The target is a DUF402 domain-containing protein from Actinomycetes.

Target sequence: MTGTAEGTGSRIRVQKRKWALPGGDGPRLATEWDARVLGTDAFGTWLFCAEGETHRRSDGRPLVVPSDGVQLMPASGWWAAWWWRKEHWIGVDICTPPVLDAAGWSYVDLELDLARLADGTVLLVDEDEFEQAITEYRLPSEVITAARAEAASLRGRLADAAEPVVAAGWQWLQLV

Starting binder: MKSSDISSATKVSILKYLVEYYKFLDSFDIDVDDDGVDITVQVEISRGDDGVLSVKFKVIKVN

Here is the predicted structure of the unmutated complex.
Amino acid sequence: MTGTAEGTGSRIRVQKRKWALPGGDGPRLATEWDARVLGTDAFGTWLFCAEGETHRRSDGRPLVVPSDGVQLMPASGWWAAWWWRKEHWIGVDICTPPVLDAAGWSYVDLELDLARLADGTVLLVDEDEFEQAITEYRLPSEVITAARAEAASLRGRLADAAEPVVAAGWQWLQLV
Amino acid sequence: MKSSDISSATKVSILKYLVEYYKFLDSFDIDVDDDGVDITVQVEISRGDDGVLSVKFKVIKVN
């Protein structure tokens, strides 16, 4: 059986959204793409995008995927994360918990990011953009609290060399 | 130009330089090509007690 290595597996739409301005019609689409479903484990659902694919931005600028990568839609929590083959790094979006429905996966990005780089260095990125978004979009207090709690939790988890989800993402990526 | 307008590829490139050359600094400025536009980005770094780096980007010049 050669399923994962030879392009078998279902495809699913993913929509990354941004919080809407006060008085708007809700979260707006920022980027969408189609991903291959690799499978599910205790951490959640794992998706794959290949180097060279184009993700479609609503602002009209193309986003060409720079590396093979897997994305985790976690079973719970206010995040989604990528493991990138070429740079050997993990990128984490702090976001509303990803939701699966008939249209595919969707989540609302909250402007706060973490990364674990190839040498193990952990970054917390764009805190100032998150603080600006709180005021600009009048984020609900429960959203702010959840985002901060998740960022603090993942900060510790990504810094831990033994963190199981880190290894899981690399293991899934090795299958493709 | 807001820091959120810097492309992901440009941010990745800056972060690679940070790791290799600059991670012990409080800040540095770097000239980069962002999708065909030459910009100067100020990178501000602070280090937490746990070793995690907090990183902020600010576009300070568009050439």

Every structure and binding effect described here was predicted, not measured.

## Step 1: Helix, loop and strand

The predicted outcome of the binder swaps Val19→Trp, Asp35→Glu, Val52→Ser and Leu53→Ile was a less stable complex. Trp19 gained a hydrogen bond to target Asp119, and position 35 switched its salt bridge from target Arg61 to Arg57. However, Ser52 let go of target Val122 and Leu123, while Ile53 lost target Thr121 and the backbone bond to Val122. That frayed strand pairing may have outweighed the gain.

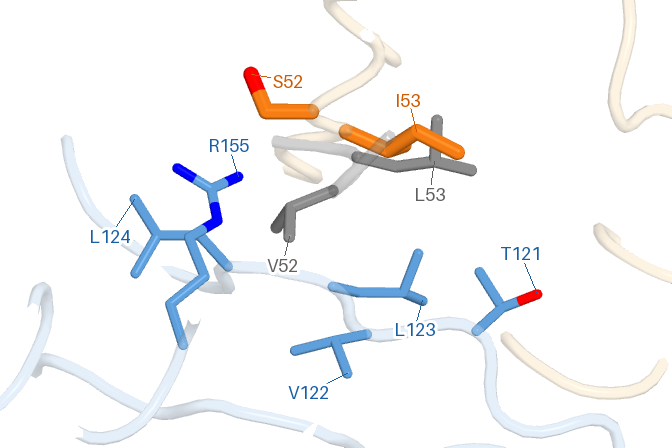
Leu53→Ile and Val52→Ser beside target Thr121 to Leu124 and Arg155, with old side chains gray, new ones orange and target residues blue. Only one of the repeated predictions is pictured each time, with dashes for its possible hydrogen bonds; only those that persist from model to model count as bonds in the text.

## Step 2: Positions 15, 50 and 52

Basically, Leu15→Phe, Asp50→Glu and Val52→Leu pushed predicted binding downward. Phe15 spread over more hydrophobic surface, adding target Ala115, Leu117 and Val125. But the salt bridges to target Arg155 and Glu87 disappeared, and the backbone bond to Val122 broke again, perhaps costing more than the ring gained.

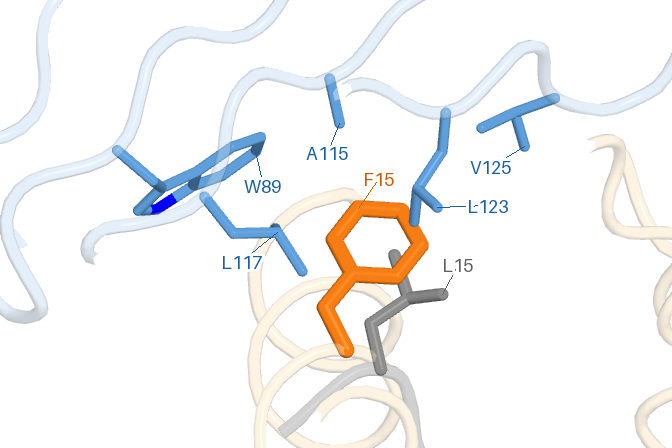
Leu15→Phe among target Trp89, Ala115, Leu117, Leu123 and Val125.

## Step 3: Larger side chains

Introducing Ser3→His, Val52→Trp and Leu53→Met sharply lowered predicted binding. His3 lost serine's hydrogen bond to target Glu129. Trp52 reached target Ala159 but left Leu123, and Met53 gave up target Thr121 and that same backbone bond to Val122.

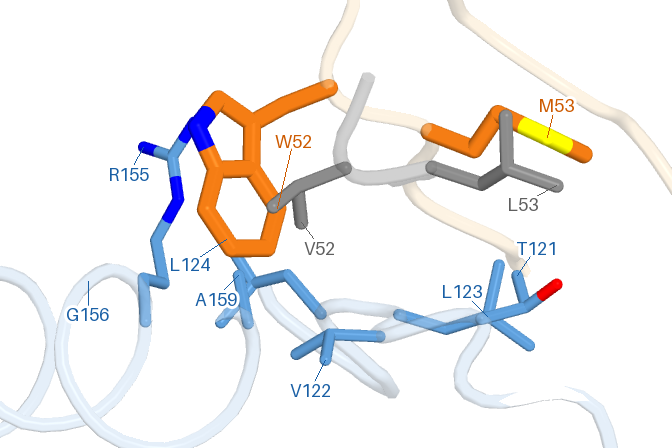
Val52→Trp and Leu53→Met near target Thr121 to Leu124, Arg155 and Ala159.

## Step 4: Along the third strand

Val55→Met, Lys56→Glu and Phe57→Ala likely made the binder much looser than the incumbent, the best design so far. No reliable complex emerged. Previously, Val55 had paired with the target backbone at Leu124 and Asp126, Lys56 had touched target Asp128, and Phe57 had covered target Val125. Putting an acid beside acids while removing a ring could explain the loss.

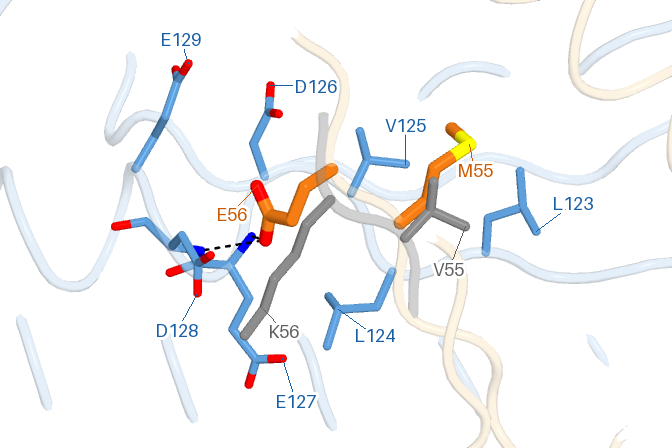
Lys56→Glu and Val55→Met alongside target Leu123 to Glu129.

## Step 5: Position 48

The predicted outcome of Gly48→Leu was a more stable complex, and it became the incumbent. Glycine had only grazed target Arg155, whereas leucine rested against it. Arginine's long carbon chain can support hydrophobic packing, which probably helped, even though binder Phe57 lost contact with target Val125 in this model.

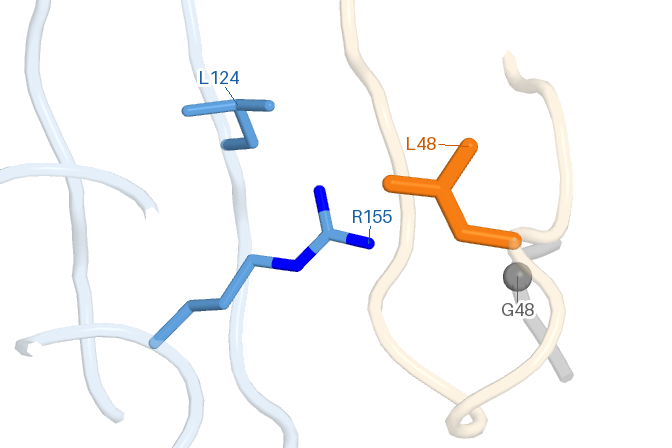
Gly48→Leu beside target Leu124 and Arg155.

## Step 6: Positions 4, 53 and 55

Basically, Ser4→Phe, Leu53→Gln and Val55→Phe pushed predicted binding far downward, leaving no trustworthy placement. Ser4 had made a backbone bond to target Glu129, and Leu53 and Val55 had both leaned on target Leu123. A polar amide and a bulky ring may have fitted that surface poorly.

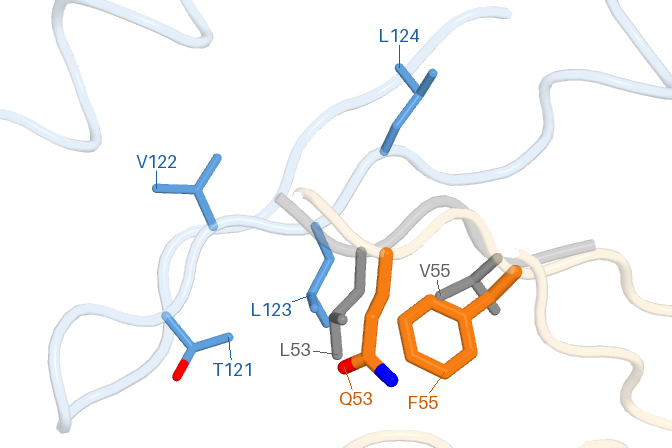
Val55→Phe and Leu53→Gln near target Thr121 to Leu124.

## Step 7: Two aspartates and the strand

Introducing Asp35→Thr, Asp50→Tyr, Ser54→Asn and Val55→Met greatly lowered predicted binding, and the binder could not be placed with confidence. The swaps removed the charges that had paired with target Arg57 and Arg155, and replaced the serine bonded to target Glu127. No single one could be blamed.

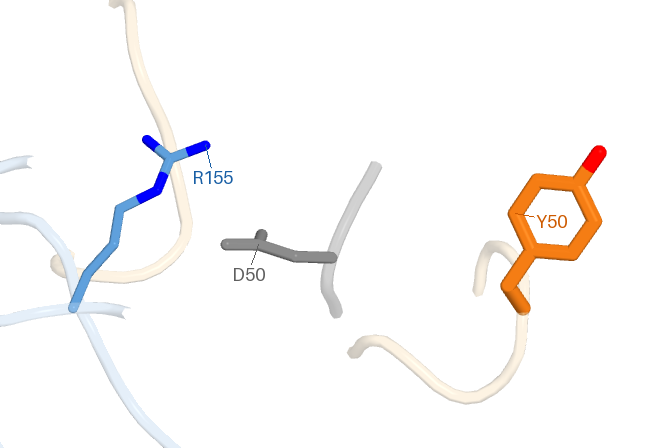
Asp50→Tyr near target Arg155, with the variant laid onto the earlier design's pose.

## Step 8: The amino-terminal end

Ser3→Ala, Ser8→Leu and Lys16→Arg likely made the binder tighter, and all were carried forward. Ser8 had made no lasting contact, but Leu8 nestled against target Trp89, Gly91, Asp113 and Val125. Ala3 lay against target Glu129, Arg16 preserved the salt bridge to target Glu87, and binder Ser4 found target Glu111. Burying leucine was a plausible source of the gain, though it was not tested alone.

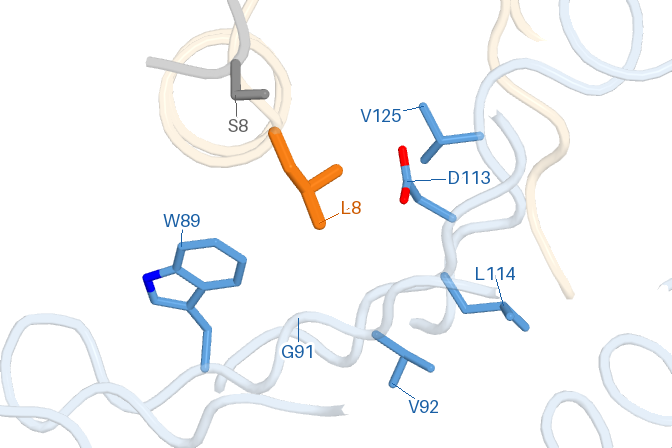
Ser8→Leu among target Trp89, Gly91, Asp113 and Val125.

## Step 9: Positions 20, 35 and 52

The predicted outcome of Glu20→Arg, Asp35→Asn and Val52→Thr was a more stable complex, giving a new incumbent. Threonine, branched like valine, kept the packing against target Val122, Leu123 and Arg155 and added a hydrogen bond to that arginine, which may have helped. Position 20 made no lasting contact either way, and Asn35 gave up a salt bridge to target Arg57.

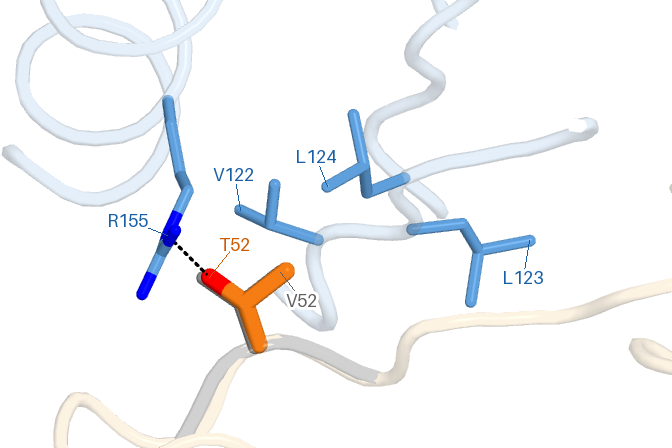
Val52→Thr beside target Val122, Leu123 and Arg155.

## Step 10: Smaller side chains

Basically, Arg16→Gly, Leu48→Thr and Phe57→Leu pushed predicted binding steeply downward, with no dependable arrangement of the complex. The old residues had engaged target Glu87, Arg155 and Val125, respectively. Shrinking them together probably weakened separate footholds, and glycine may also have loosened the helix.

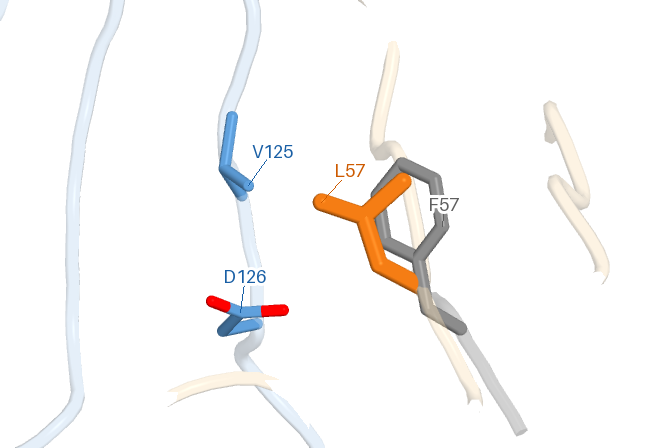
Phe57→Leu beside target Val125 and Asp126.

## Step 11: Position 8

Introducing Leu8→Val sharply lowered predicted binding. Valine still touched target Trp89 but no longer reached Gly91, Asp113 or Val125, and binder Ser4 and Ala9 lost contacts too. This lone swap isolated the importance of position 8. Being hydrophobic was apparently not enough without reach, and valine is also a poorer helix former.

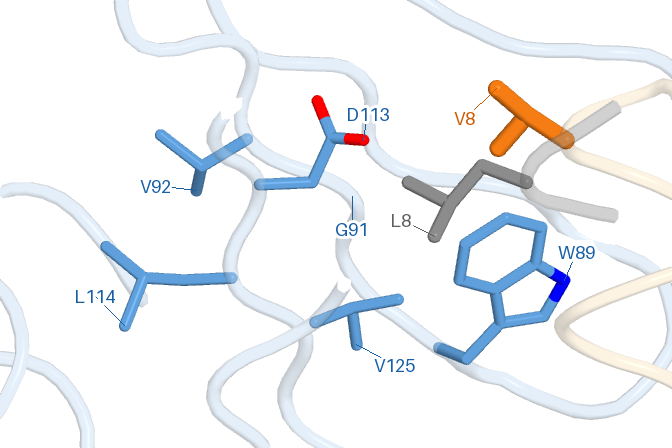
Leu8→Val near target Trp89, Gly91, Asp113 and Val125.

## Step 12: Two aromatics and an alanine

Val12→Trp, Val19→Ala and Leu53→Phe likely made the binder much looser. Trp12 added target Pro66, Trp84 and Glu87 to its contacts, but binder Leu8 lost target Trp89. Phe53 kept its backbone bonds yet left target Leu123, while position 19 remained marginal. The rings may have disturbed an already close fit.

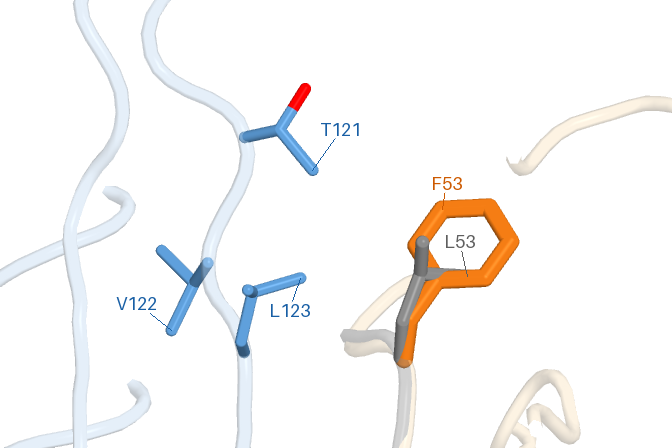
Leu53→Phe beside target Thr121, Val122 and Leu123.

## Step 13: Positions 8, 15 and 55

The predicted outcome of Leu8→Met, Leu15→Arg and Val55→Ala was a far less stable complex. Met8 kept most of leucine's contacts, missing target Gly91, and Ala55 retained its backbone bonds. Arg15 abandoned target Leu123, and binder Thr52 lost its hydrogen bond to target Arg155. A charge facing hydrophobic surface was one possible cause.

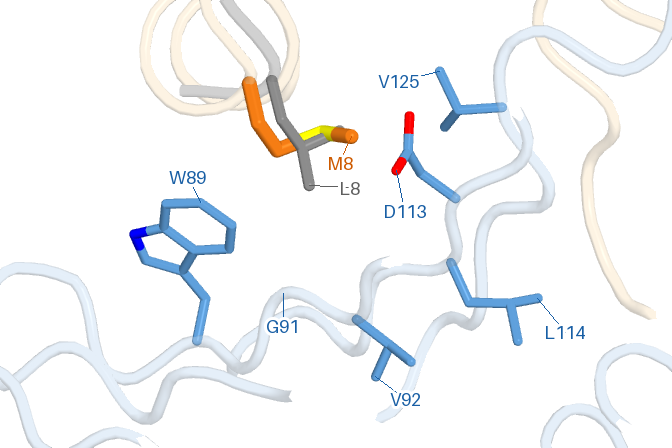
Leu8→Met among target Trp89, Gly91, Asp113 and Val125.

## Step 14: The helix and its following loop

Basically, Leu15→Val, Tyr17→Asp, Leu18→His and Lys23→Gly pushed predicted binding upward, and the incumbent took on all four. Val15 touched target Leu123 as leucine had, the other positions stayed clear of the target, and binder Ser54 lost its bond to target Glu127. The contacts did not explain this gain.

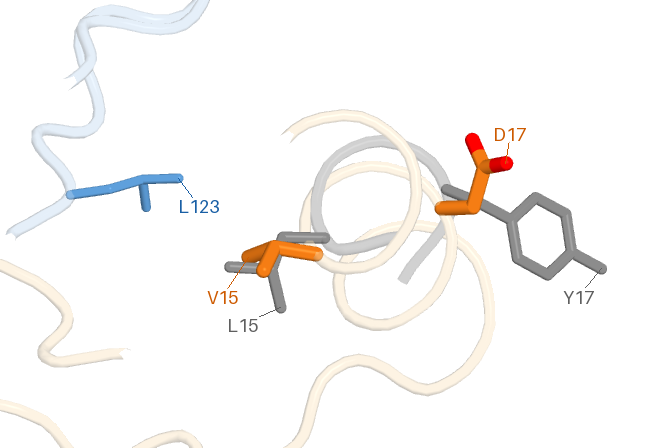
Leu15→Val and Tyr17→Asp, shown with target Leu123.

## Step 15: Position 54

Introducing Ser54→Arg left predicted binding about the same, so the incumbent stood. Arginine replaced a glancing contact with a salt bridge to target Glu127. The cost of shedding water and fixing a flexible side chain may have cancelled the attraction.

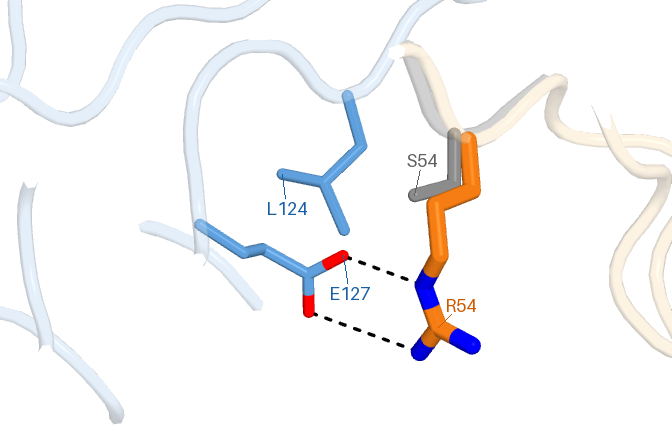
Ser54→Arg beside target Leu124 and Glu127.

## Step 16: Positions 2, 20, 50 and 53

Lys2→Ile, Arg20→Tyr, Asp50→Pro and Leu53→Ile likely made the binder much looser, and its position on the target became uncertain. Lys2 had bonded to target Glu136 and Tyr137, and Asp50 to target Arg155. Neither replacement could supply those interactions, and the strand's leucine was altered as well.

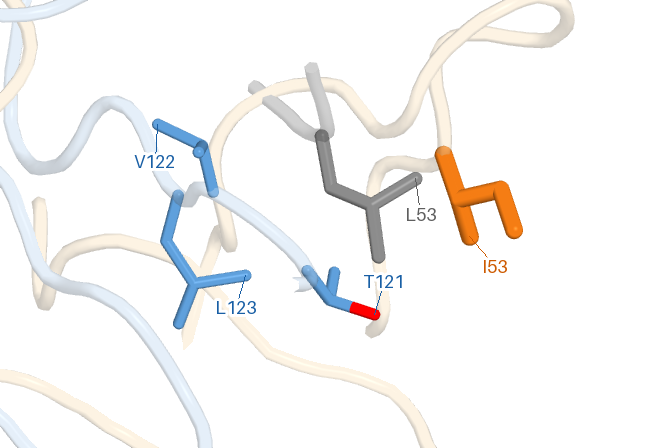
Leu53→Ile near target Thr121 to Leu123, with the variant laid onto the earlier design's pose.

## Step 17: Moving charges

The predicted outcome of Ser4→Asn, Val15→Glu, Arg16→Trp and Asp50→Asn was a severely destabilized complex without a credible pose. The swaps removed the partners of target Glu87 and Arg155, changed the serine bonded to target Glu111, and put an acid where valine had met target Leu123. Any of these could have contributed.

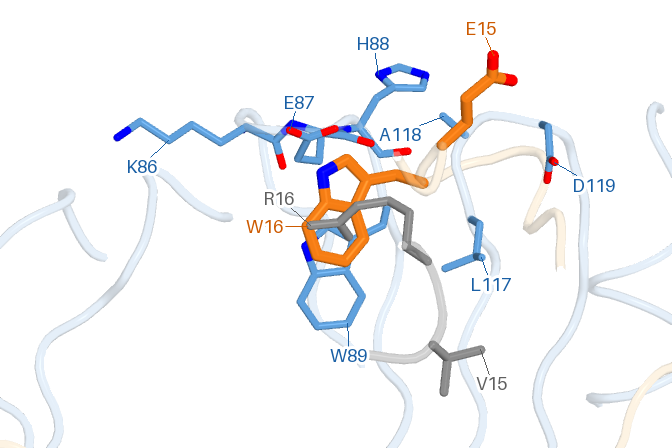
Arg16→Trp and Val15→Glu near target Glu87, Trp89 and Leu117, with the variant laid onto the earlier design's pose.

## Step 18: Positions 8, 15, 35 and 54

Basically, Leu8→Phe, Val15→Ala, Asn35→Gly and Ser54→Arg moved predicted binding almost nowhere, and none was kept. Phe8 held target Gly91 and Asp113, gaining Val92 while losing Trp89 and Val125. Ala15 and Gly35 only brushed the target, but binder Arg54 and Asp34 formed salt bridges with target Glu127 and Arg57. Gains and losses may have balanced.

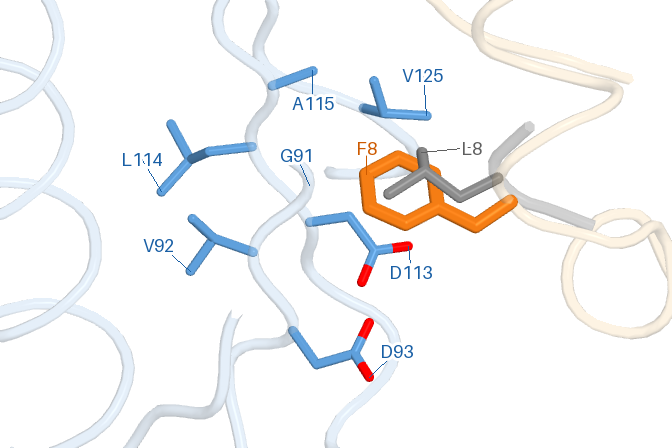
Leu8→Phe among target Gly91, Val92, Asp113 and Val125.

## Step 19: Positions 19, 27 and 47

Introducing Val19→Leu, Ser27→Gly and Arg47→Lys left predicted binding essentially intact, and the incumbent stayed. Leu19 merely skimmed target Leu117, and the other two positions had no lasting contact before or after.

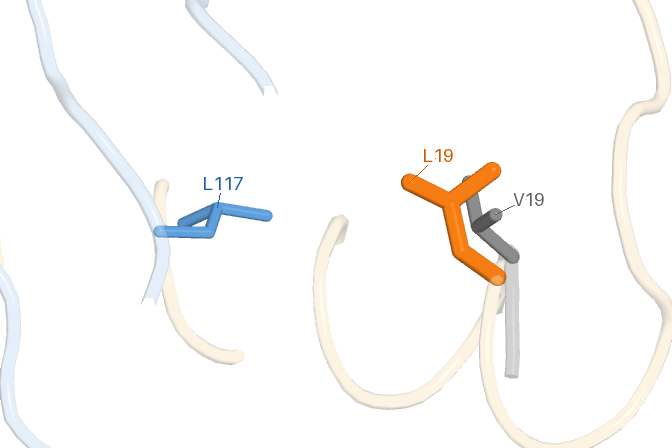
Val19→Leu near target Leu117.

## What the predictions favor

The overall best design came from step 14 and combined the swaps of steps 5, 8, 9 and 14. Its modelled interface was confident, and its predicted binding was far better than that of the starting binder.

Final binder: MKASDISLATKVSIVRDHVRYYGFLDSFDIDVDDNGVDITVQVEISRLDDGTLSVKFKVIKVN

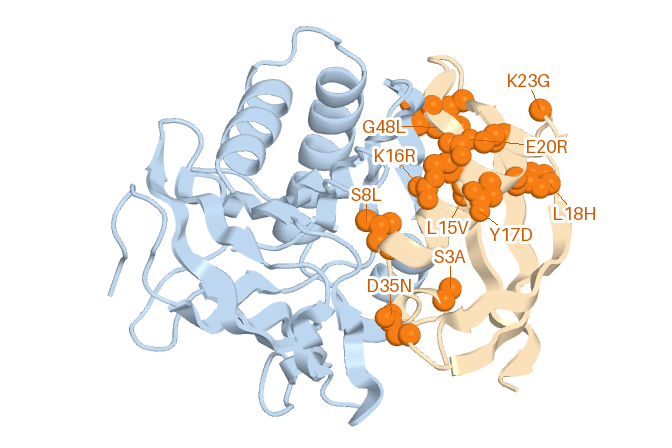
The final complex, with the target pale blue, the binder pale orange and side chains that differ from the start as orange spheres.

The predictions favored a binder strand paired with the target backbone at Val122, Leu124 and Asp126, through binder Leu53 and Val55. Compact, branched valine or threonine suited position 52, and Phe57 covered target Val125. Around target Arg155, they favored leucine at binder position 48 for packing, aspartate at 50 for charge and threonine at 52 for a hydrogen bond.

On the binder's helix, position 8 needed a hydrophobic side chain long enough to reach target Gly91 and Asp113, with leucine the best supported. Modest hydrophobic residues at 12 and 15 met target Trp89 and Leu123. Positive residues at binder positions 2, 11 and 16 complemented target Glu136, Asp126 and Glu87.

The clearest thing to avoid was shortening Leu8 to valine. Designs that replaced binder Asp50, Leu53, Val55 or Phe57, put a charge at 15 or removed the charge at 16 also fared worse, although those swaps always came with others. Extra contacts alone did not guarantee better predicted binding, especially when they came at the expense of the strand pairing or the packing of Leu8.